The surface this binder covered lay on a MutT/NUDIX family protein from Paenibacillus: one helix and the loops around it, with a hydrophobic middle and a charged rim. The binder was a 94-residue minibinder that met this patch with its first two helices.

Target sequence: MEVSVGVQAVIIENNKILTIKKRDDDSSDATYILPGGKQEFGETLEQAVCREVFEEVGIAVNVDDFLFLREFIGANHENAEANKNLQIVSPIFLCSIKSSNDIPLTPPNPDPDQIGVEWIPLNELVKLRFYPKELIPQLIKVGNGNKPSRCYVGDIN

Starting binder sequence: VEKLLRIIAYFREQVRRRRRGRDEADVLAAMAEYLQRRIRADVREGMTEEDLRRVERALREVVEEAEGNADALRDARATLRVFRETVREERRRR

Modelled complex:
Amino acid sequence: MEVSVGVQAVIIENNKILTIKKRDDDSSDATYILPGGKQEFGETLEQAVCREVFEEVGIAVNVDDFLFLREFIGANHENAEANKNLQIVSPIFLCSIKSSNDIPLTPPNPDPDQIGVEWIPLNELVKLRFYPKELIPQLIKVGNGNKPSRCYVGDIN
Amino acid sequence: VEKLLRIIAYFREQVRRRRRGRDEADVLAAMAEYLQRRIRADVREGMTEEDLRRVERALREVVEEAEGNADALRDARATLRVFRETVREERRRR
Repeated sequence: MEVSVGVQAVIIENNKILTIKKRDDDSSDATYILPGGKQEFGETLEQAVCREVFEEVGIAVNVDDFLFLREFIGANHENAEANKNLQIVSPIFLCSIKSSNDIPLTPPNPDPDQIGVEWIPLNELVKLRFYPKELIPQLIKVGNGNKPSRCYVGDIN
Repeated sequence: VEKLLRIIAYFREQVRRRRRGRDEADVLAAMAEYLQRRIRADVREGMTEEDLRRVERALREVVEEAEGNADALRDARATLRVFRETVREERRRR
């Protein structure tokens, strides 16, 4: 068991945020998360987030800013038994799509259980199974052009 | 190896799309840089000789697709060169 680094990307256009839609085998409702994944050996955090967005979404991005440092301690959240061995430190970056990038129907290497890439209006996130839920108020601030209230957000889901 | 081949096929498709009247050189360069890093990682992790031949063939096809687009051709050739150099380095470490 290890603590891993899992980078995440915040990509906002026209007051919508880009999300990865995932099927949950035990639920009729999909879940939505930020694009991202584990840092690999030899990568900087920015290289990792660009790579993960390319793999899961199929686009190239600029990394514009660092927004949050999130933690996820799987034992502390819902599905704790299934996630008891997961502990992730998640740097979260503001990213923008390089011009003329179209999102393809089929990304080059989607995540397990990924069923789609969706633009979700920021004000609709609270109605969905979006994770981390506690980040939504700050994502709305970022979408309005404001800085986050606090960069270190701790163990949230 | 199958993940790498899918990524190469995706890059080839992006080269083909942009040959048809779009010049998005910085987008192709970013994708090529990612592909080069993935190639280094996967080759260093280890590949069979058959898989190495499959990857080289796929990369040569990207070079062929890039004909007529100088930026894409440069990126495709650089990517094939990275592959060949990395394979050579791994063979020397044996």

Let's get our bearings. In the middle sat the target's Phe54, surrounded by the binder's Ile7, Tyr10, Met31 and Tyr34. Toward the rim, the binder's Arg38 formed salt bridges with the target's Glu40 and Glu55.

Each candidate was made from the running best and compared with it. Every structure here, and every rise, fall or lack of change in binding, was estimated by computation rather than measured.

## Candidate 1: Asp26

We begin with Asp26 to Gln, in the binder's second helix, where the aspartate only grazed the target's Lys98. Computed binding went down, and the starting design stayed the running best.

No reliable pose emerged. Perhaps the negative charge had helped by attracting the lysine, since opposite charges need not touch to interact.

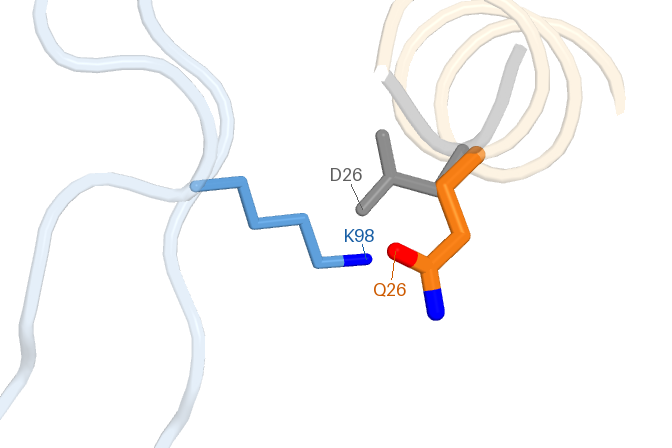
Asp26 to Gln beside the target's Lys98, with the old side chain in gray, the new one in orange and the target's residues in blue. Dashes in these pictures mark polar contacts in a single prediction; a bond that most other predictions lack is treated as absent in the text.

## Candidate 2: Ala30 and Arg37

Two replacements came together in the second helix, Ala30 to Gln and Arg37 to Leu. The alanine had rested against the target's Lys98, and the arginine against its Gln47. The modelled interaction got far stronger, and this became the running best.

Gln30 still touched Lys98, while Leu37 lay against both Gln47 and the target's Arg51. Elsewhere, the binder's Ile7 gained the target's Glu55 and Asn109, and its Tyr34 traded Glu55, hydrogen bond included, for the target's Cys50. Leucine plausibly suited Arg51 better than another positive charge did, but neither replacement can take the credit alone.

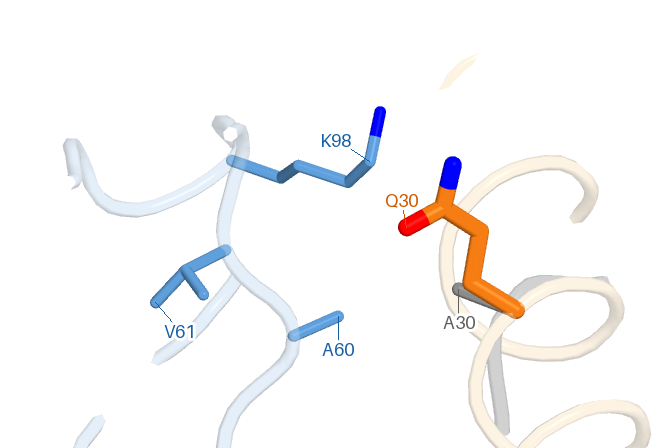
Ala30 to Gln, with the target's Ala60, Val61 and Lys98.

## Candidate 3: Lys3 and Leu35

Next came Lys3 to Arg in the first helix and Leu35 to Arg in the second. The lysine had leaned on the target's Asn109, and the leucine had just brushed its Phe54. Predicted binding was greatly reduced, and neither replacement was kept.

The binder could not be placed with confidence. A charge near the hydrophobic middle may have been costly, though the change at position 3 could also have mattered.

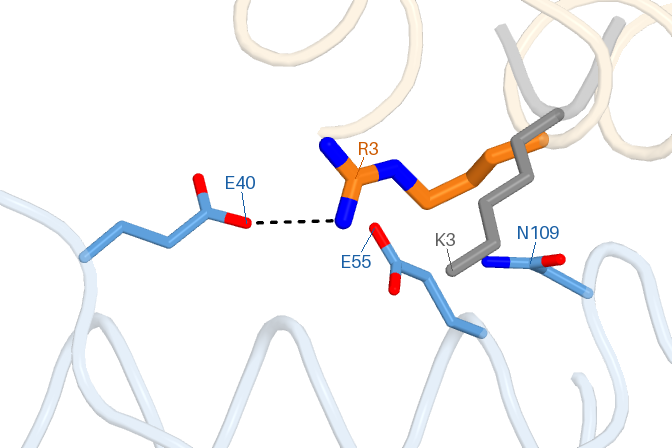
Lys3 to Arg, with the target's Glu40, Glu55 and Asn109.

## Candidate 4: Leu35

What about Leu35 to Met alone, at that same glancing contact with the target's Phe54? This was a far poorer predicted binder, so the leucine stayed.

There was no dependable pose, and so faint a contact doesn't explain so large a loss. Possibly the branched leucine supported the binder's own helices in a way the more flexible methionine could not.

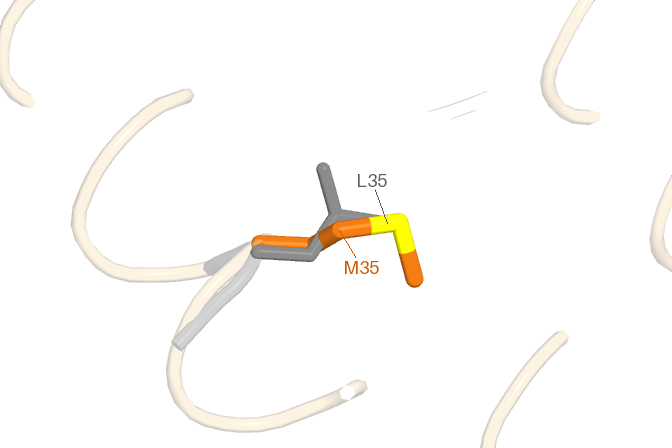
Leu35 to Met, with no target residue close enough to be drawn.

## Candidate 5: Gln30 and Glu33

This candidate combined Gln30 to Thr with Glu33 to Pro, both in the second helix. The glutamine had touched the target's Lys98, while the glutamate had no lasting partner on the target. Computed binding fell steeply, and both replacements were dropped.

The complex had no trustworthy arrangement. Proline is the natural suspect, because it lacks the backbone hydrogen that a helix needs for bonding. But threonine is also a weak helix former, and the two effects weren't separated.

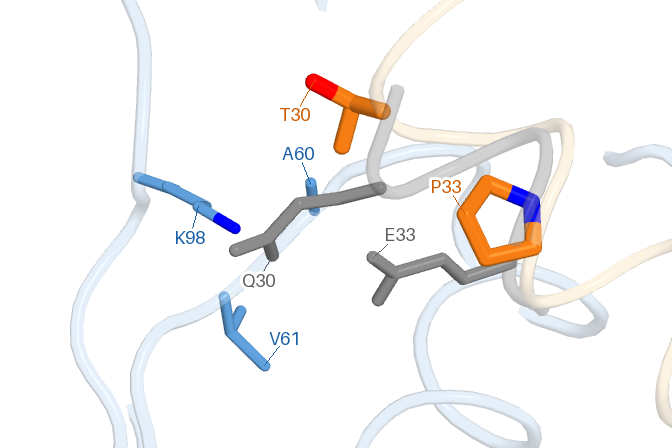
Gln30 to Thr and Glu33 to Pro, with the target's Ala60, Val61 and Lys98.

## Candidate 6: Leu37

Now take Leu37 to Lys, where the leucine had lain against the target's Gln47 and Arg51. The modelled interaction got much weaker, and leucine was retained.

The binder's placement became uncertain. Lysine put a positive charge back where the starting design had arginine, so repulsion from Arg51 and poorer nonpolar packing are reasonable guesses.

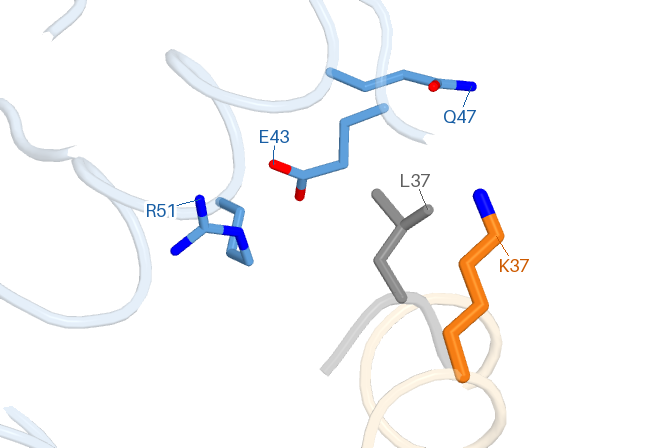
Leu37 to Lys, with the target's Glu43, Gln47 and Arg51.

## Candidate 7: Arg6 and Tyr10

In the first helix, Arg6 to Glu was paired with Tyr10 to Gln. The arginine had hydrogen-bonded to the target's Asn109. The tyrosine had nestled among the target's Phe54, Gly58, Pro104 and Pro108, with a hydrogen bond to the Gly58 backbone. Predicted binding was essentially unchanged, and the running best stood.

The pose, however, was different. Glu6 had no consistent contact, while Gln10 rested on the target's Glu78 and hydrogen-bonded to it and to the target's Lys133. New contacts may have offset the lost ones, so we can't conclude that the old residues were dispensable in the original pose.

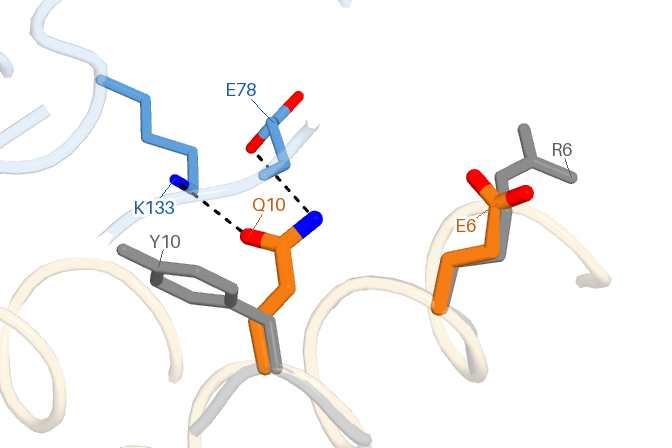
Tyr10 to Gln and Arg6 to Glu, with the old binder laid onto the new pose and the target's Glu78 and Lys133 drawn.

## Candidate 8: Glu45

Farther along the second helix came Glu45 to Lys. The glutamate had made no sustained contact with the target. Computed binding went up, and Lys45 joined Gln30 and Leu37 in the running best.

The lysine formed a salt bridge with the target's Glu40. Reversing the charge probably turned a mild repulsion into an attraction and extended the interface along this acidic edge.

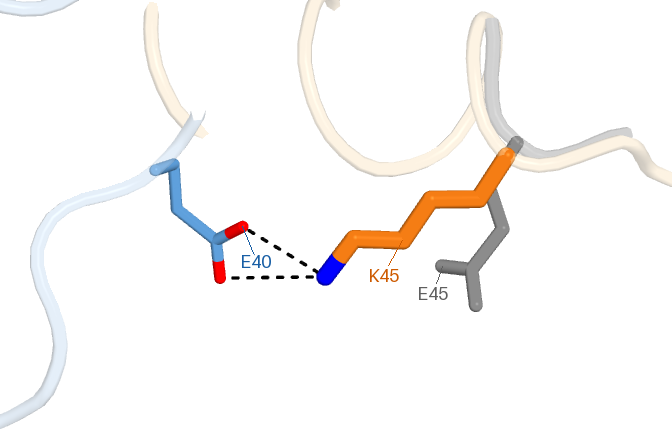
Glu45 to Lys, with the target's Glu40.

## Candidate 9: Leu37

With Leu37 to Gly, we return to the side chain lying against the target's Gln47 and Arg51. The result was a much poorer predicted binder, which was set aside.

No convincing pose was found. Glycine offers no side chain for packing and tends to loosen a helix. Together with the lysine result, this suggested that position 37 needed nonpolar bulk as well as the absence of a positive charge.

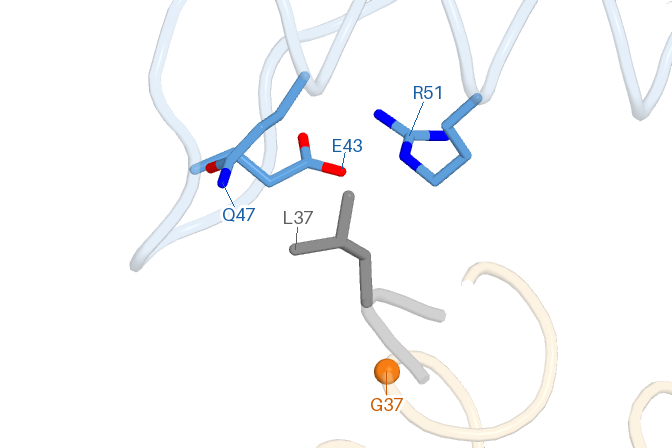
Leu37 to Gly, with the target's Glu43, Gln47 and Arg51.

## Candidate 10: Arg38 and Ala41

Here the second helix carried Arg38 to Lys and Ala41 to Thr. The arginine had bridged the target's Glu40 and Glu55 while lying against its like-charged Arg51, and the alanine had touched Glu40. Predicted binding was sharply reduced, and neither replacement went forward.

Lys38 only skimmed Glu55, without those salt bridges, while Thr41 still touched Glu40. The binder's Leu37 lost Arg51 and its Tyr34 lost the target's Ala60, although its Gln30 gained Ala60 and a hydrogen bond to the target's Val61 backbone. Arginine's broad, forked tip likely spanned the glutamates as lysine could not, but threonine may share the blame.

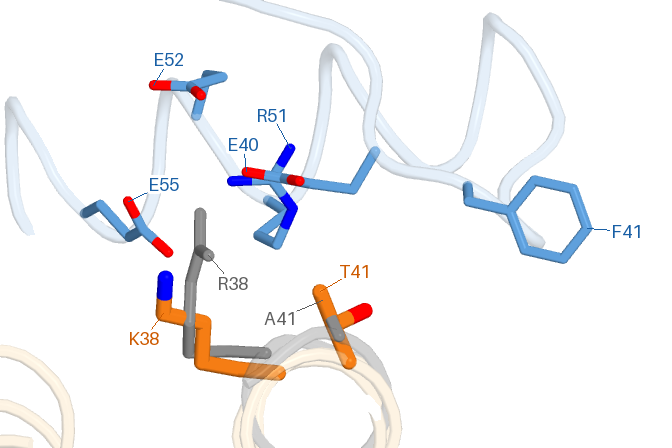
Arg38 to Lys and Ala41 to Thr, with the target's Glu40, Phe41, Arg51, Glu52 and Glu55.

## Candidate 11: Tyr10 and Met31

Consider Tyr10 to Leu together with Met31 to Tyr. The tyrosine at position 10 had sat among the target's Phe54, Gly58, Pro104 and Pro108, and the methionine, on the second helix, had touched the target's Phe54 and Ile59. The modelled interaction became far weaker, leaving the running best as it was.

No pose was secure enough to interpret. Losing a ring on one helix and adding one on the other may have spoiled the fit around Phe54, though either change might have sufficed.

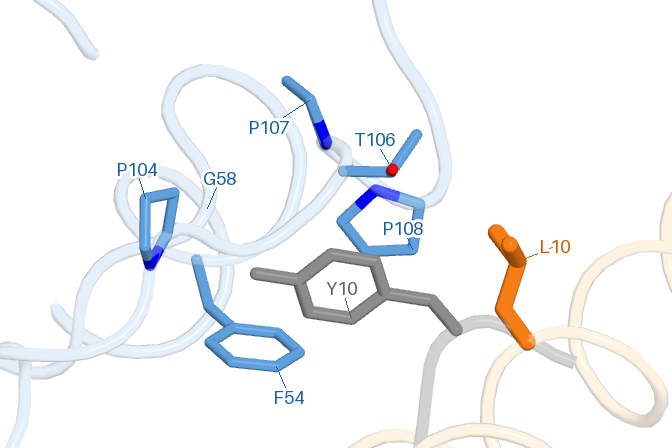
Tyr10 to Leu, with the target's Phe54, Gly58, Pro104, Thr106, Pro107 and Pro108.

## Candidate 12: Arg6 and Arg38

Arg6 to Val and Arg38 to His each replaced a polar contact. The first arginine had hydrogen-bonded to the target's Asn109, and the second had paired with its Glu40 and Glu55. Computed binding went down a long way, so both arginines stayed.

The binding arrangement was left in doubt. Histidine is shorter and mostly neutral, so it probably couldn't sustain those salt bridges. Still, position 38 was again changed alongside another, and valine may have contributed.

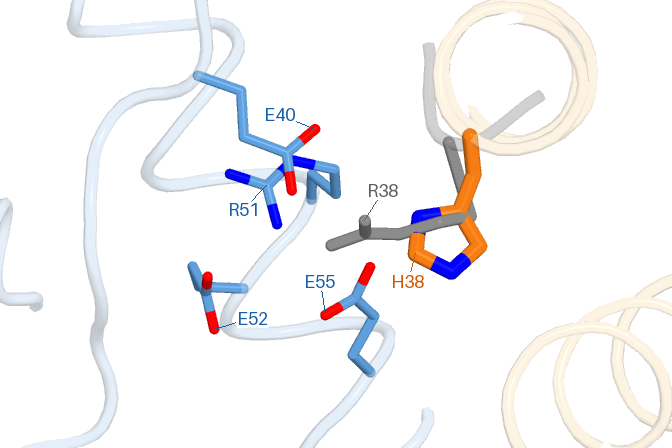
Arg38 to His, with the target's Glu40, Arg51, Glu52 and Glu55.

## Candidate 13: Tyr10

Tyr10 to Phe removed just the hydroxyl from a residue that had hydrogen-bonded to the target's Gly58 backbone and packed beside its Phe54. Predicted binding stayed about level, and the running best kept tyrosine.

Phe10 lost the hydrogen bond but still met the target's Phe54, Gly58, Pro104 and Pro108. In this pose, then, the ring seemed to do most of the work, as aromatic faces pack well against prolines and other rings.

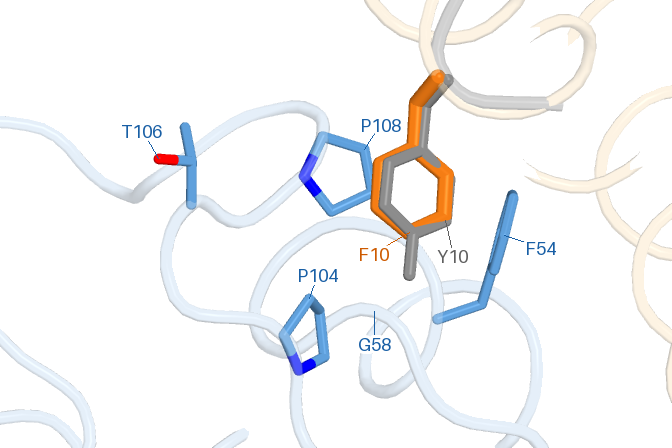
Tyr10 to Phe, with the target's Phe54, Gly58, Pro104, Thr106 and Pro108.

## Candidate 14: Tyr34

In the middle of the second helix came Tyr34 to Trp. The tyrosine had contacted the target's Cys50, Arg51, Phe54 and Ala60. This made a far poorer predicted binder and was not kept.

Tryptophan touched the same residues, while the binder's Leu37 lost contact with Arg51. That hardly accounts for the size of the drop, but the larger ring may have crowded the interface.

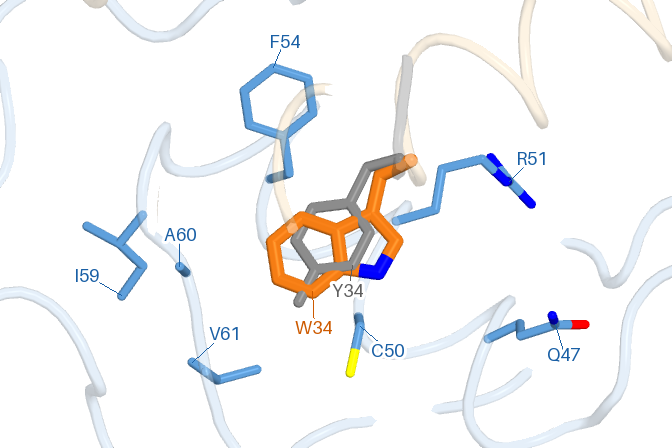
Tyr34 to Trp, with the target's Gln47, Cys50, Arg51, Phe54, Ile59, Ala60 and Val61.

## Candidate 15: Tyr34

Tyr34 to Ala left only a methyl group where the tyrosine had met the target's Cys50, Arg51, Phe54 and Ala60. Predicted binding was improved, and this became the running best.

Ala34 still touched Arg51 and Phe54. Meanwhile the binder's Gln30 reached Cys50 and Ala60 and hydrogen-bonded to the target's Val61 backbone. Alanine ranked above tyrosine, and tyrosine above tryptophan, which suggests that less bulk let the helix and its glutamine settle more comfortably.

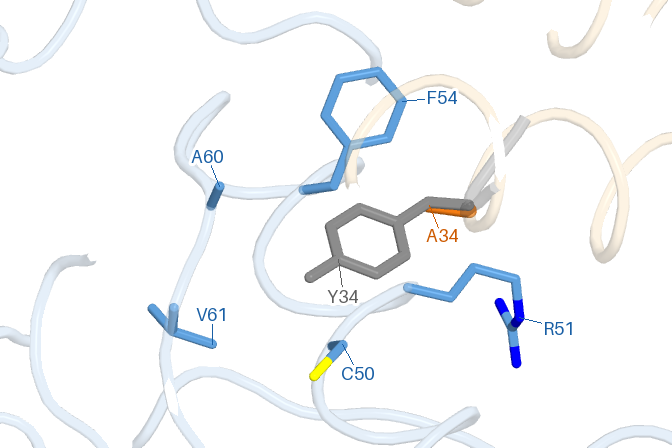
Tyr34 to Ala, with the target's Cys50, Arg51, Phe54, Ala60 and Val61.

## What the predictions favored

The best design overall was candidate 15, carrying Ala30 to Gln, Tyr34 to Ala, Arg37 to Leu and Glu45 to Lys. It was a far better predicted binder than the start, with a confidently modelled interface.

Final binder sequence: VEKLLRIIAYFREQVRRRRRGRDEADVLAQMAEALQLRIRADVRKGMTEEDLRRVERALREVVEEAEGNADALRDARATLRVFRETVREERRRR

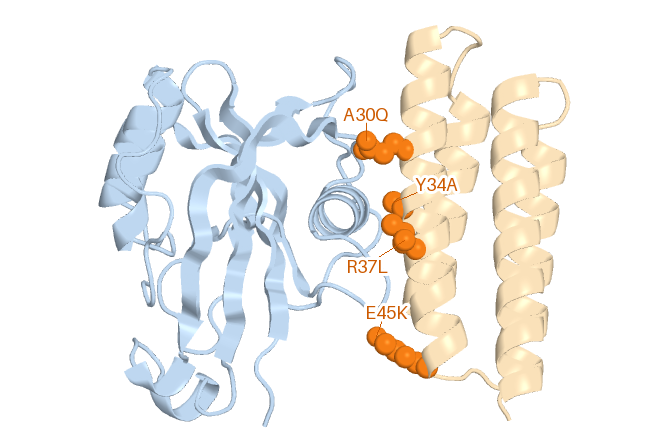
The whole final complex, with the target in pale blue, the binder in pale orange and the side chains that differ from the start as orange spheres.

So what did this target want? In the middle, the predictions favored nonpolar cover for its Phe54, supplied by the binder's Ile7, Met31 and an aromatic ring at position 10, either tyrosine or phenylalanine. They favored a small residue at binder position 34, with Gln30 nearby reaching the target's backbone, and leucine at 37 against the target's Gln47 and Arg51. At the rim, they favored complementary charges: the binder's Lys45 for the target's Glu40, probably its Arg38 for Glu40 and Glu55, and its Asp26 near the target's Lys98.

They disfavored tryptophan at binder position 34, lysine or glycine at 37, and even a mild change to Leu35. On the less direct evidence of paired replacements, they also argued against shortening Arg38 or putting proline into the second helix.